User: An arginine on a helix of my target, an Amphi-Trp domain-containing protein from Halobacteria, meets both the framework and CDR2 of a nanobody binder.

Target: MPEEQLFKTEEQSPRAEIARALRDAADQIDSGHVTLASDTAEQRVTVPEQPRFEVELERLTDSDSGEQRYELEYEIRWTQ

Starting nanobody: QVQLQESGGGLVQAGGSLRLSCAASGTISRFGSLGWYRQAPGKERELVAGIYSSGRTEYADSVKSRFTISRDNAKNTVYLQMNSLKPEDTAVYYCAARYAATPSPAYWGQGTQVTVSS

A model of the two together, with the target as the first chain:
Amino acid sequence: MPEEQLFKTEEQSPRAEIARALRDAADQIDSGHVTLASDTAEQRVTVPEQPRFEVELERLTDSDSGEQRYELEYEIRWTQ
Amino acid sequence: QVQLQESGGGLVQAGGSLRLSCAASGTISRFGSLGWYRQAPGKERELVAGIYSSGRTEYADSVKSRFTISRDNAKNTVYLQMNSLKPEDTAVYYCAARYAATPSPAYWGQGTQVTVSS
């Protein structure tokens, strides 16, 4: 089955602002109802009582330059 | 499109109080959080107070216990009660609205000047 992207935003931001956004997300998850919105899109999602929660930290090293990039992910997964 | 308009700024002596209002042209319940920011000359804009859709609030350490943020969803208005004002509180104060789970505010007001004389 092809994947369908329903909502996406991406921006560089100070970590204090990121933390504020995550605190808002935490409150919405606790209520079971998450609204994802931007100027161009809106998605309303109901989060079930027992989703799977994953946290990953990855380091990617460029083989030529030795440059290292980090990715920290917080993922909430469920099936209907 | 939502427009935000601040009011209530002005000149006040140290130790005094002011109440800022931010009127929105549309429903504020769609936003994940609303907040007041301030910018003094030569400084970066900083968060002063925020209120989340849950009702939870947060404050900068420099204003904690002196300022109170609140909102009235029926009137689409956010307030900042500022007590025990200090000269260091002198700044332009901006109202801002943020969509859920995004870092950057989507809308900003034009700002209102607060000047605290010693």

Reply: That is target R20. Its helix also presents R23, D24 and D27, while a strand runs through A37 and S38 to loop residue D39. Every structure and binding effect here is a model's prediction, with no assay behind it.

User: Binder R56 in CDR2 contacts target R23 and salt-bridges D27; Y99 in CDR3 rests on target A37, S38 and D39. What is your verdict on R56Y with Y99I?

Reply: Unfavourable; predicted binding goes down. The mutant has no reliable pose, and neither replacement can be blamed separately.

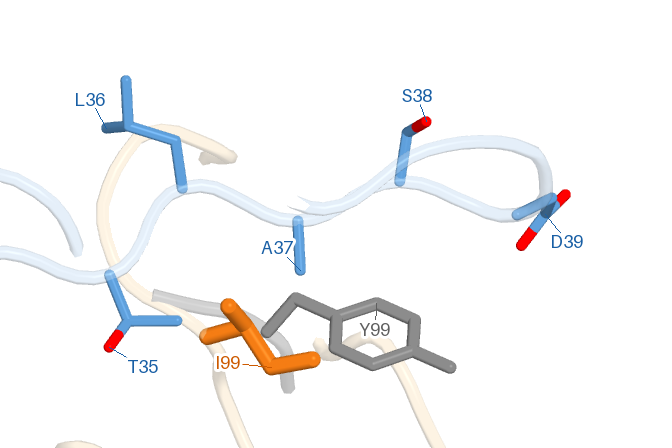
Y99I near target A37, S38 and D39, with the old side chain gray, the new one orange and target residues blue. Throughout, dashed lines are the polar contacts of just the one model drawn; the discussion ignores those that don't recur across predictions.

User: In CDR1, R30 salt-bridges target E42 and G32 grazes target D24. Could R30Y with G32Y give a tighter hold?

Reply: No, the modelled hold stays similar, so the starting design remains the baseline. Neither tyrosine finds a lasting contact, though binder F31 gains one with target T35, perhaps offsetting the lost salt bridge.

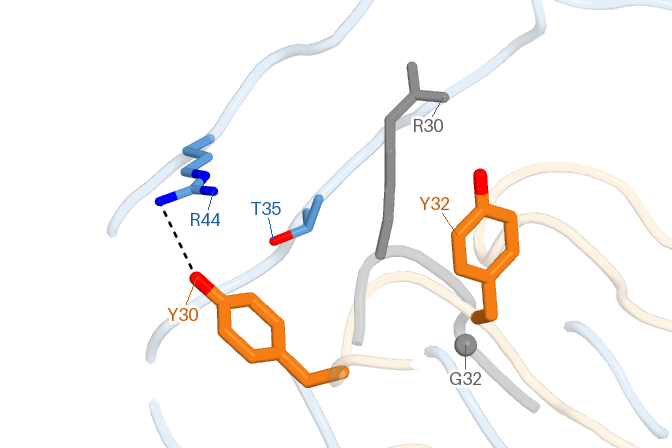
R30Y and G32Y near target T35 and R44, with the old binder overlaid on the new pose.

User: Does Y99V alone, changing the residue against target A37 to D39, improve on the baseline?

Reply: No, predicted binding declines. No dependable pose emerges; valine may be too short to cover that stretch as the ring does.

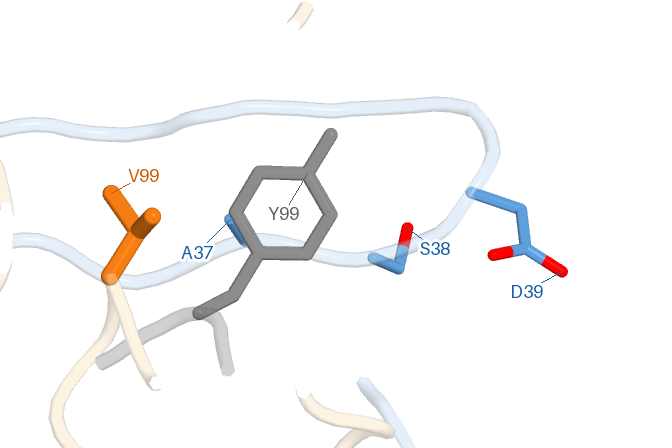
Y99V beside target A37, S38 and D39.

User: Binder A101 skims target A21, D24 and L36, while R56 engages target R23 and D27. Is R56M with A101Y bad news?

Reply: Yes, computed binding suffers, and the pose is uncertain. Losing the salt bridge or crowding position 101 could be responsible.

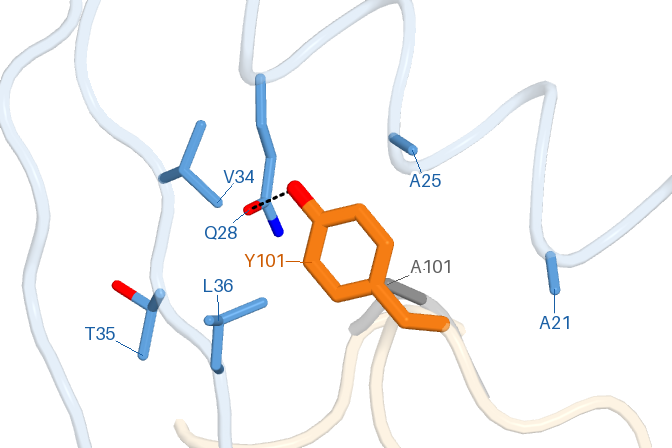
A101Y among target A21, A25, Q28 and L36.

User: Binder R98 only brushes target R20, and Y99 covers target A37 to D39. Describe the predicted consequence of R98V with Y99F.

Reply: Improvement. This mutant becomes the baseline. V98 still only brushes R20, and F99 keeps the ring's contacts. Binder A100 gains packing on target T35 and a backbone-to-backbone hydrogen bond with A37, and binder A101 meets target L36, although binder Y107 loses its bond to D39. CDR3 seems to sit better along the strand, with either replacement possibly contributing.

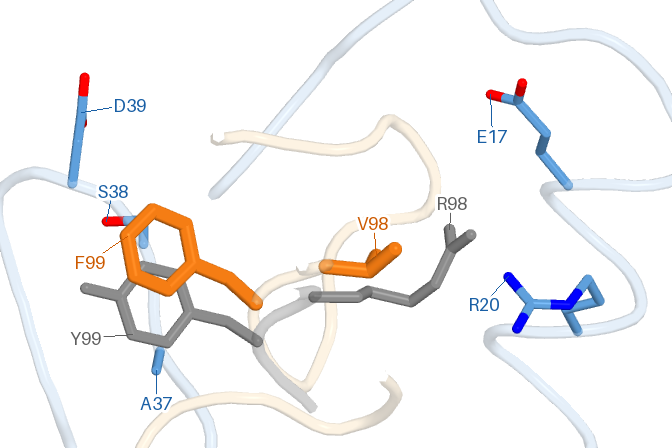
R98V and Y99F with target R20 and A37 to D39.

User: Binder R30 now bonds to the backbone of target S38 and A41 as well as pairing with E42; F99 lies on target A37 to D39. Your verdict on R30K with F99I?

Reply: Strongly unfavourable; predicted binding drops sharply. No trustworthy pose shows why, but losing arginine's branched hydrogen-bonding tip and the ring together may loosen neighbouring anchors.

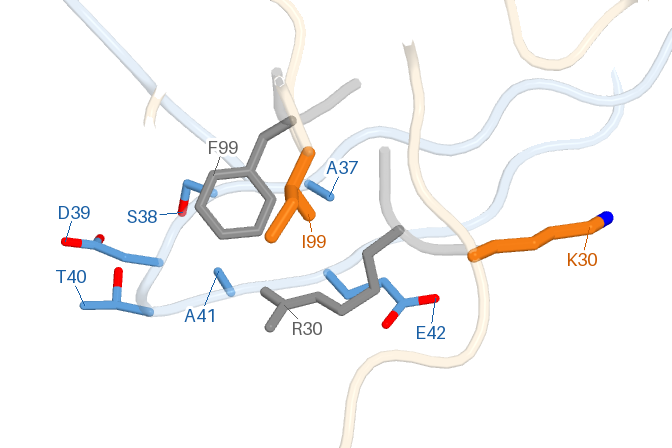
R30K and F99I overlaid on the earlier pose, beside target A37 to E42.

User: S54 in CDR2 touches and hydrogen-bonds target D27. Could S54D tighten the hold?

Reply: No, the expected hold is far looser. The mutant has no convincing pose, plausibly because the new carboxylate repels D27.

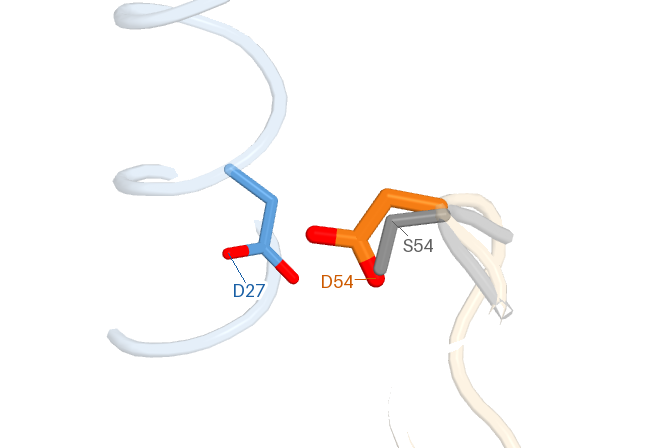
S54D overlaid on the earlier pose, beside target D27.

User: Binder Y52 lies across target R20, R23 and D24; binder A100 touches target T35 and bonds to A37. Does Y52N with A100F improve on the baseline?

Reply: No, modelled binding declines. N52 hydrogen-bonds D24 and D27 but leaves both arginines, while F100 adds packing on target Q28 and L36. Binder L47 loses R20, and R30 loses its E42 salt bridge. The new contacts may not repay the missing tyrosine ring, though neither replacement is isolated.

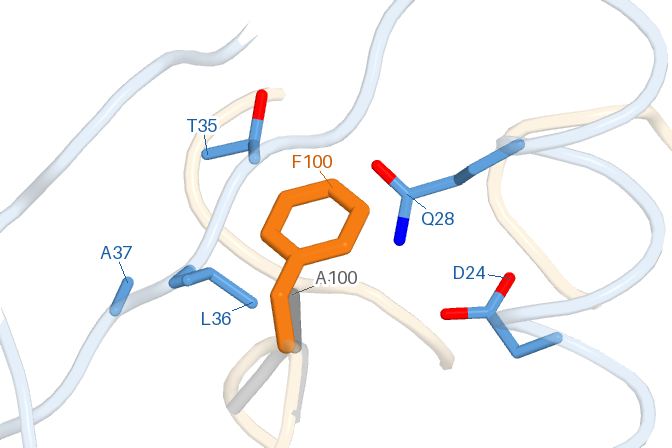
A100F near target Q28, T35, L36 and A37.

User: Is F99I alone, replacing the ring over target A37 to D39, bad news?

Reply: Yes, predicted binding suffers. Isoleucine touches the same residues, but binder R30 loses its bond to the target A41 backbone. A flat ring probably fits here better than a branched chain.

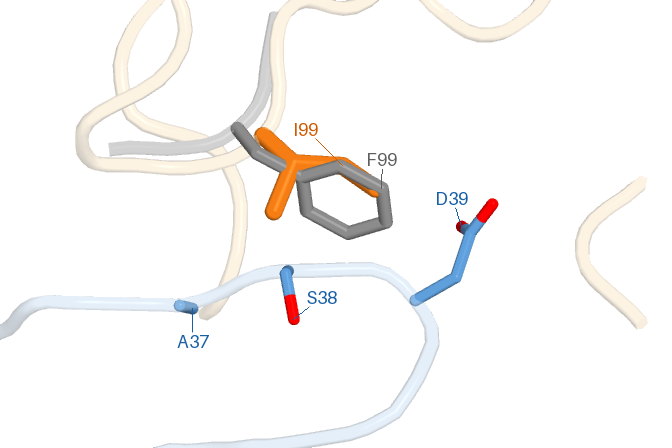
F99I against target A37, S38 and D39.

User: S33 in CDR1 hydrogen-bonds target R20. What is predicted for S33L?

Reply: Improvement. Leucine joins the baseline and leans on R20, probably using the nonpolar stem of that arginine. In CDR3, the A101 backbone now bonds to target T9, and T102 trades its T9 packing for a bond to the target A37 backbone.

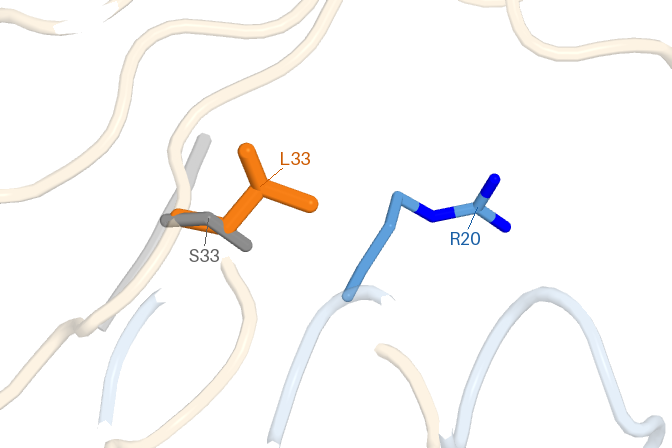
S33L beside target R20.

User: Binder R30 contacts target A37, S38 and E42, and L33 leans on target R20. What verdict for R30K with L33S?

Reply: Unfavourable; computed binding goes down. K30 keeps only A37, S33 has no stable partner, and the two new CDR3 bonds disappear. Undoing the leucine probably explains at least part of the decline.

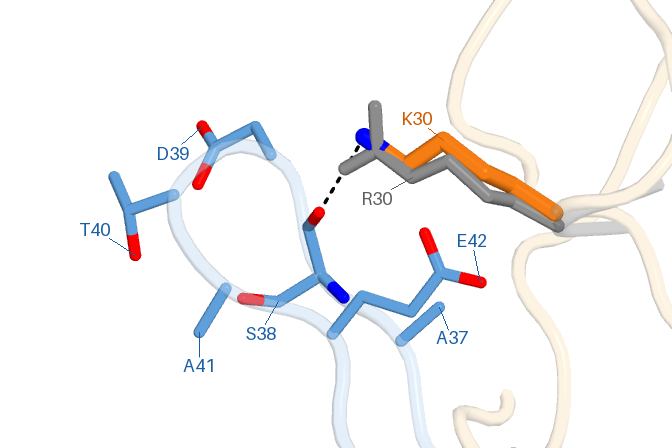
R30K near target A37, S38 and E42.

User: Binder S29 scarcely reaches target R44; binder A101 bonds to target T9 and touches L36. Could S29E with A101L give a tighter hold?

Reply: No, a looser one is predicted. E29 finds no steady partner. L101 keeps L36 but exchanges T9 for target D24 and A25, while binder A100 and T102 lose their bonds to A37. The larger side chain may pull CDR3 away from the strand.

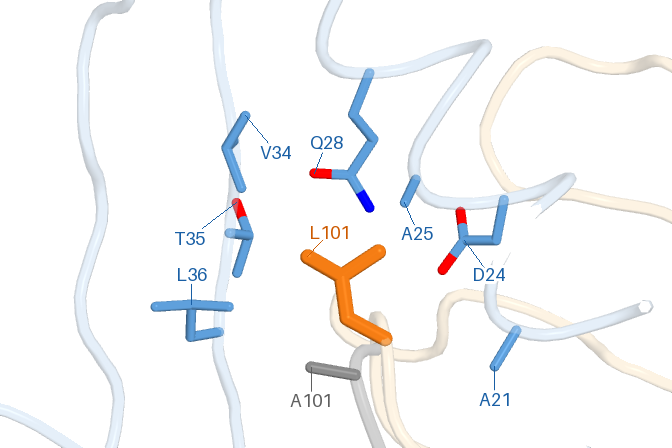
A101L among target D24, A25 and L36.

User: Binder Y52 spans target R20, R23 and D24, and now hydrogen-bonds R23. Does Y52K improve on the baseline?

Reply: No, predicted binding declines steeply. Lysine salt-bridges target D27, but the ring's packing is gone, and binder S53 and S54 lose their bonds to D24 and D27 respectively. A charge pair seems a poor substitute for broad contact with the helix.

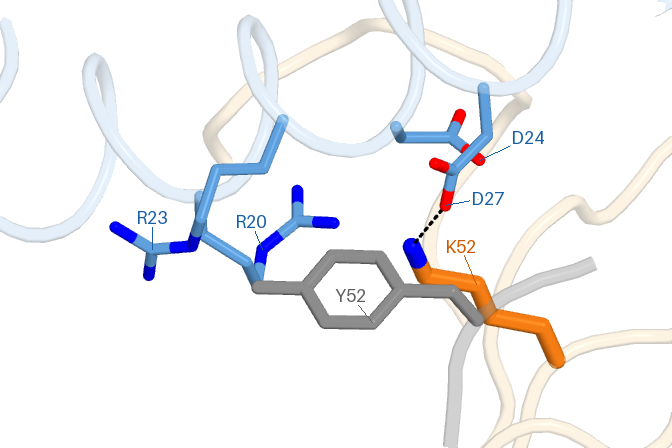
Y52K with target R20, R23, D24 and D27.

User: Binder S54 still hydrogen-bonds target D27 in the baseline. Is S54A bad news?

Reply: No, good news: modelled binding rises, and the replacement is kept. Alanine touches D27 without the hydrogen bond, and the binder S53 backbone gains a bond to target D24, although binder E58 loses its salt bridge to target R20. A small, neutral side chain may let CDR2 settle better against the helix.

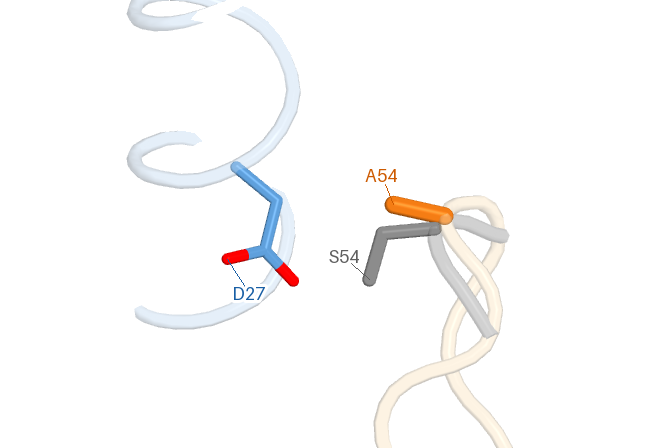
S54A beside target D27.

User: Binder L33 rests on target R20, and F99 on target A37 to D39. Briefly, what is the consequence of L33S with F99Y?

Reply: A large predicted decline. Y99 keeps its packing and adds a hydrogen bond to D39, but S33 lets go of R20. Binder S53, A101 and T102 also lose contacts, suggesting that CDR2 and CDR3 both sit less well.

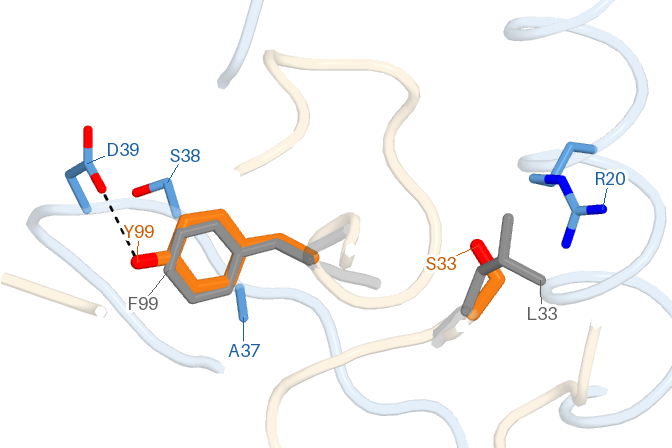
L33S and F99Y with target R20 and A37 to D39.

User: Binder Y52 covers target R20, R23 and D24, while P105 in CDR3 grazes target E17. Your verdict on Y52Q with P105L?

Reply: Unfavourable; expected binding goes down. Q52 bonds to the R20 backbone and touches D24, while L105 makes no lasting contact. Binder L47, S53 and R56 lose contacts with the helix. Removing the ring is again a likely cause, though losing proline's rigidity could contribute.

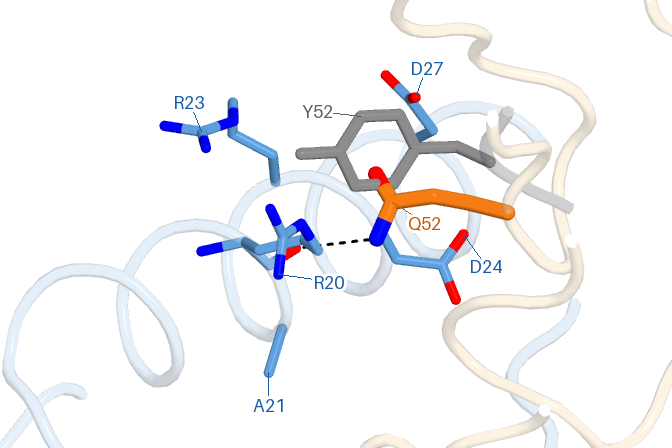
Y52Q near target R20, R23 and D24.

User: Which design comes out best overall?

Reply: The one carrying S33L, S54A, R98V and Y99F. It is predicted to bind far better than the start, with moderate confidence in its modelled interface.

Final nanobody: QVQLQESGGGLVQAGGSLRLSCAASGTISRFGLLGWYRQAPGKERELVAGIYSAGRTEYADSVKSRFTISRDNAKNTVYLQMNSLKPEDTAVYYCAAVFAATPSPAYWGQGTQVTVSS

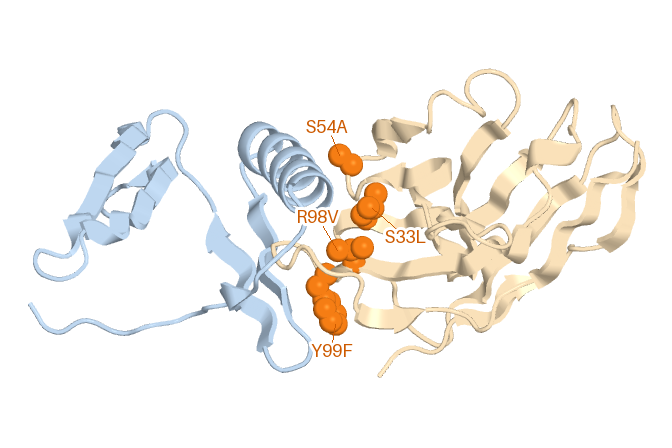
The final complex, with the target pale blue, the binder pale orange and side chains changed from the start as orange spheres.

User: What does this target want from a binder?

Reply: Along the target helix from R20 to D27, the predictions favor packing despite the charged surface: leucine at binder position 33, tyrosine at 52 and a small, neutral alanine at 54. Binder S53, R56 and E58 supply polar contacts to target D24, D27 and R23 respectively.

Along the target strands, they favor an aromatic ring at binder position 99, best as phenylalanine alongside V98. Alanines at 100 and 101 make backbone bonds, and binder R30 pairs with target E42, though none is varied alone. Binder P103 and S104, never replaced, hold the region around target E11.

They disfavor an acid at 54, valine or isoleucine at 99, and trading the ring at 52 for lysine or, probably, an amide. Bulk at 100 or 101 and loss of R56 also look risky, on the weaker evidence of paired replacements.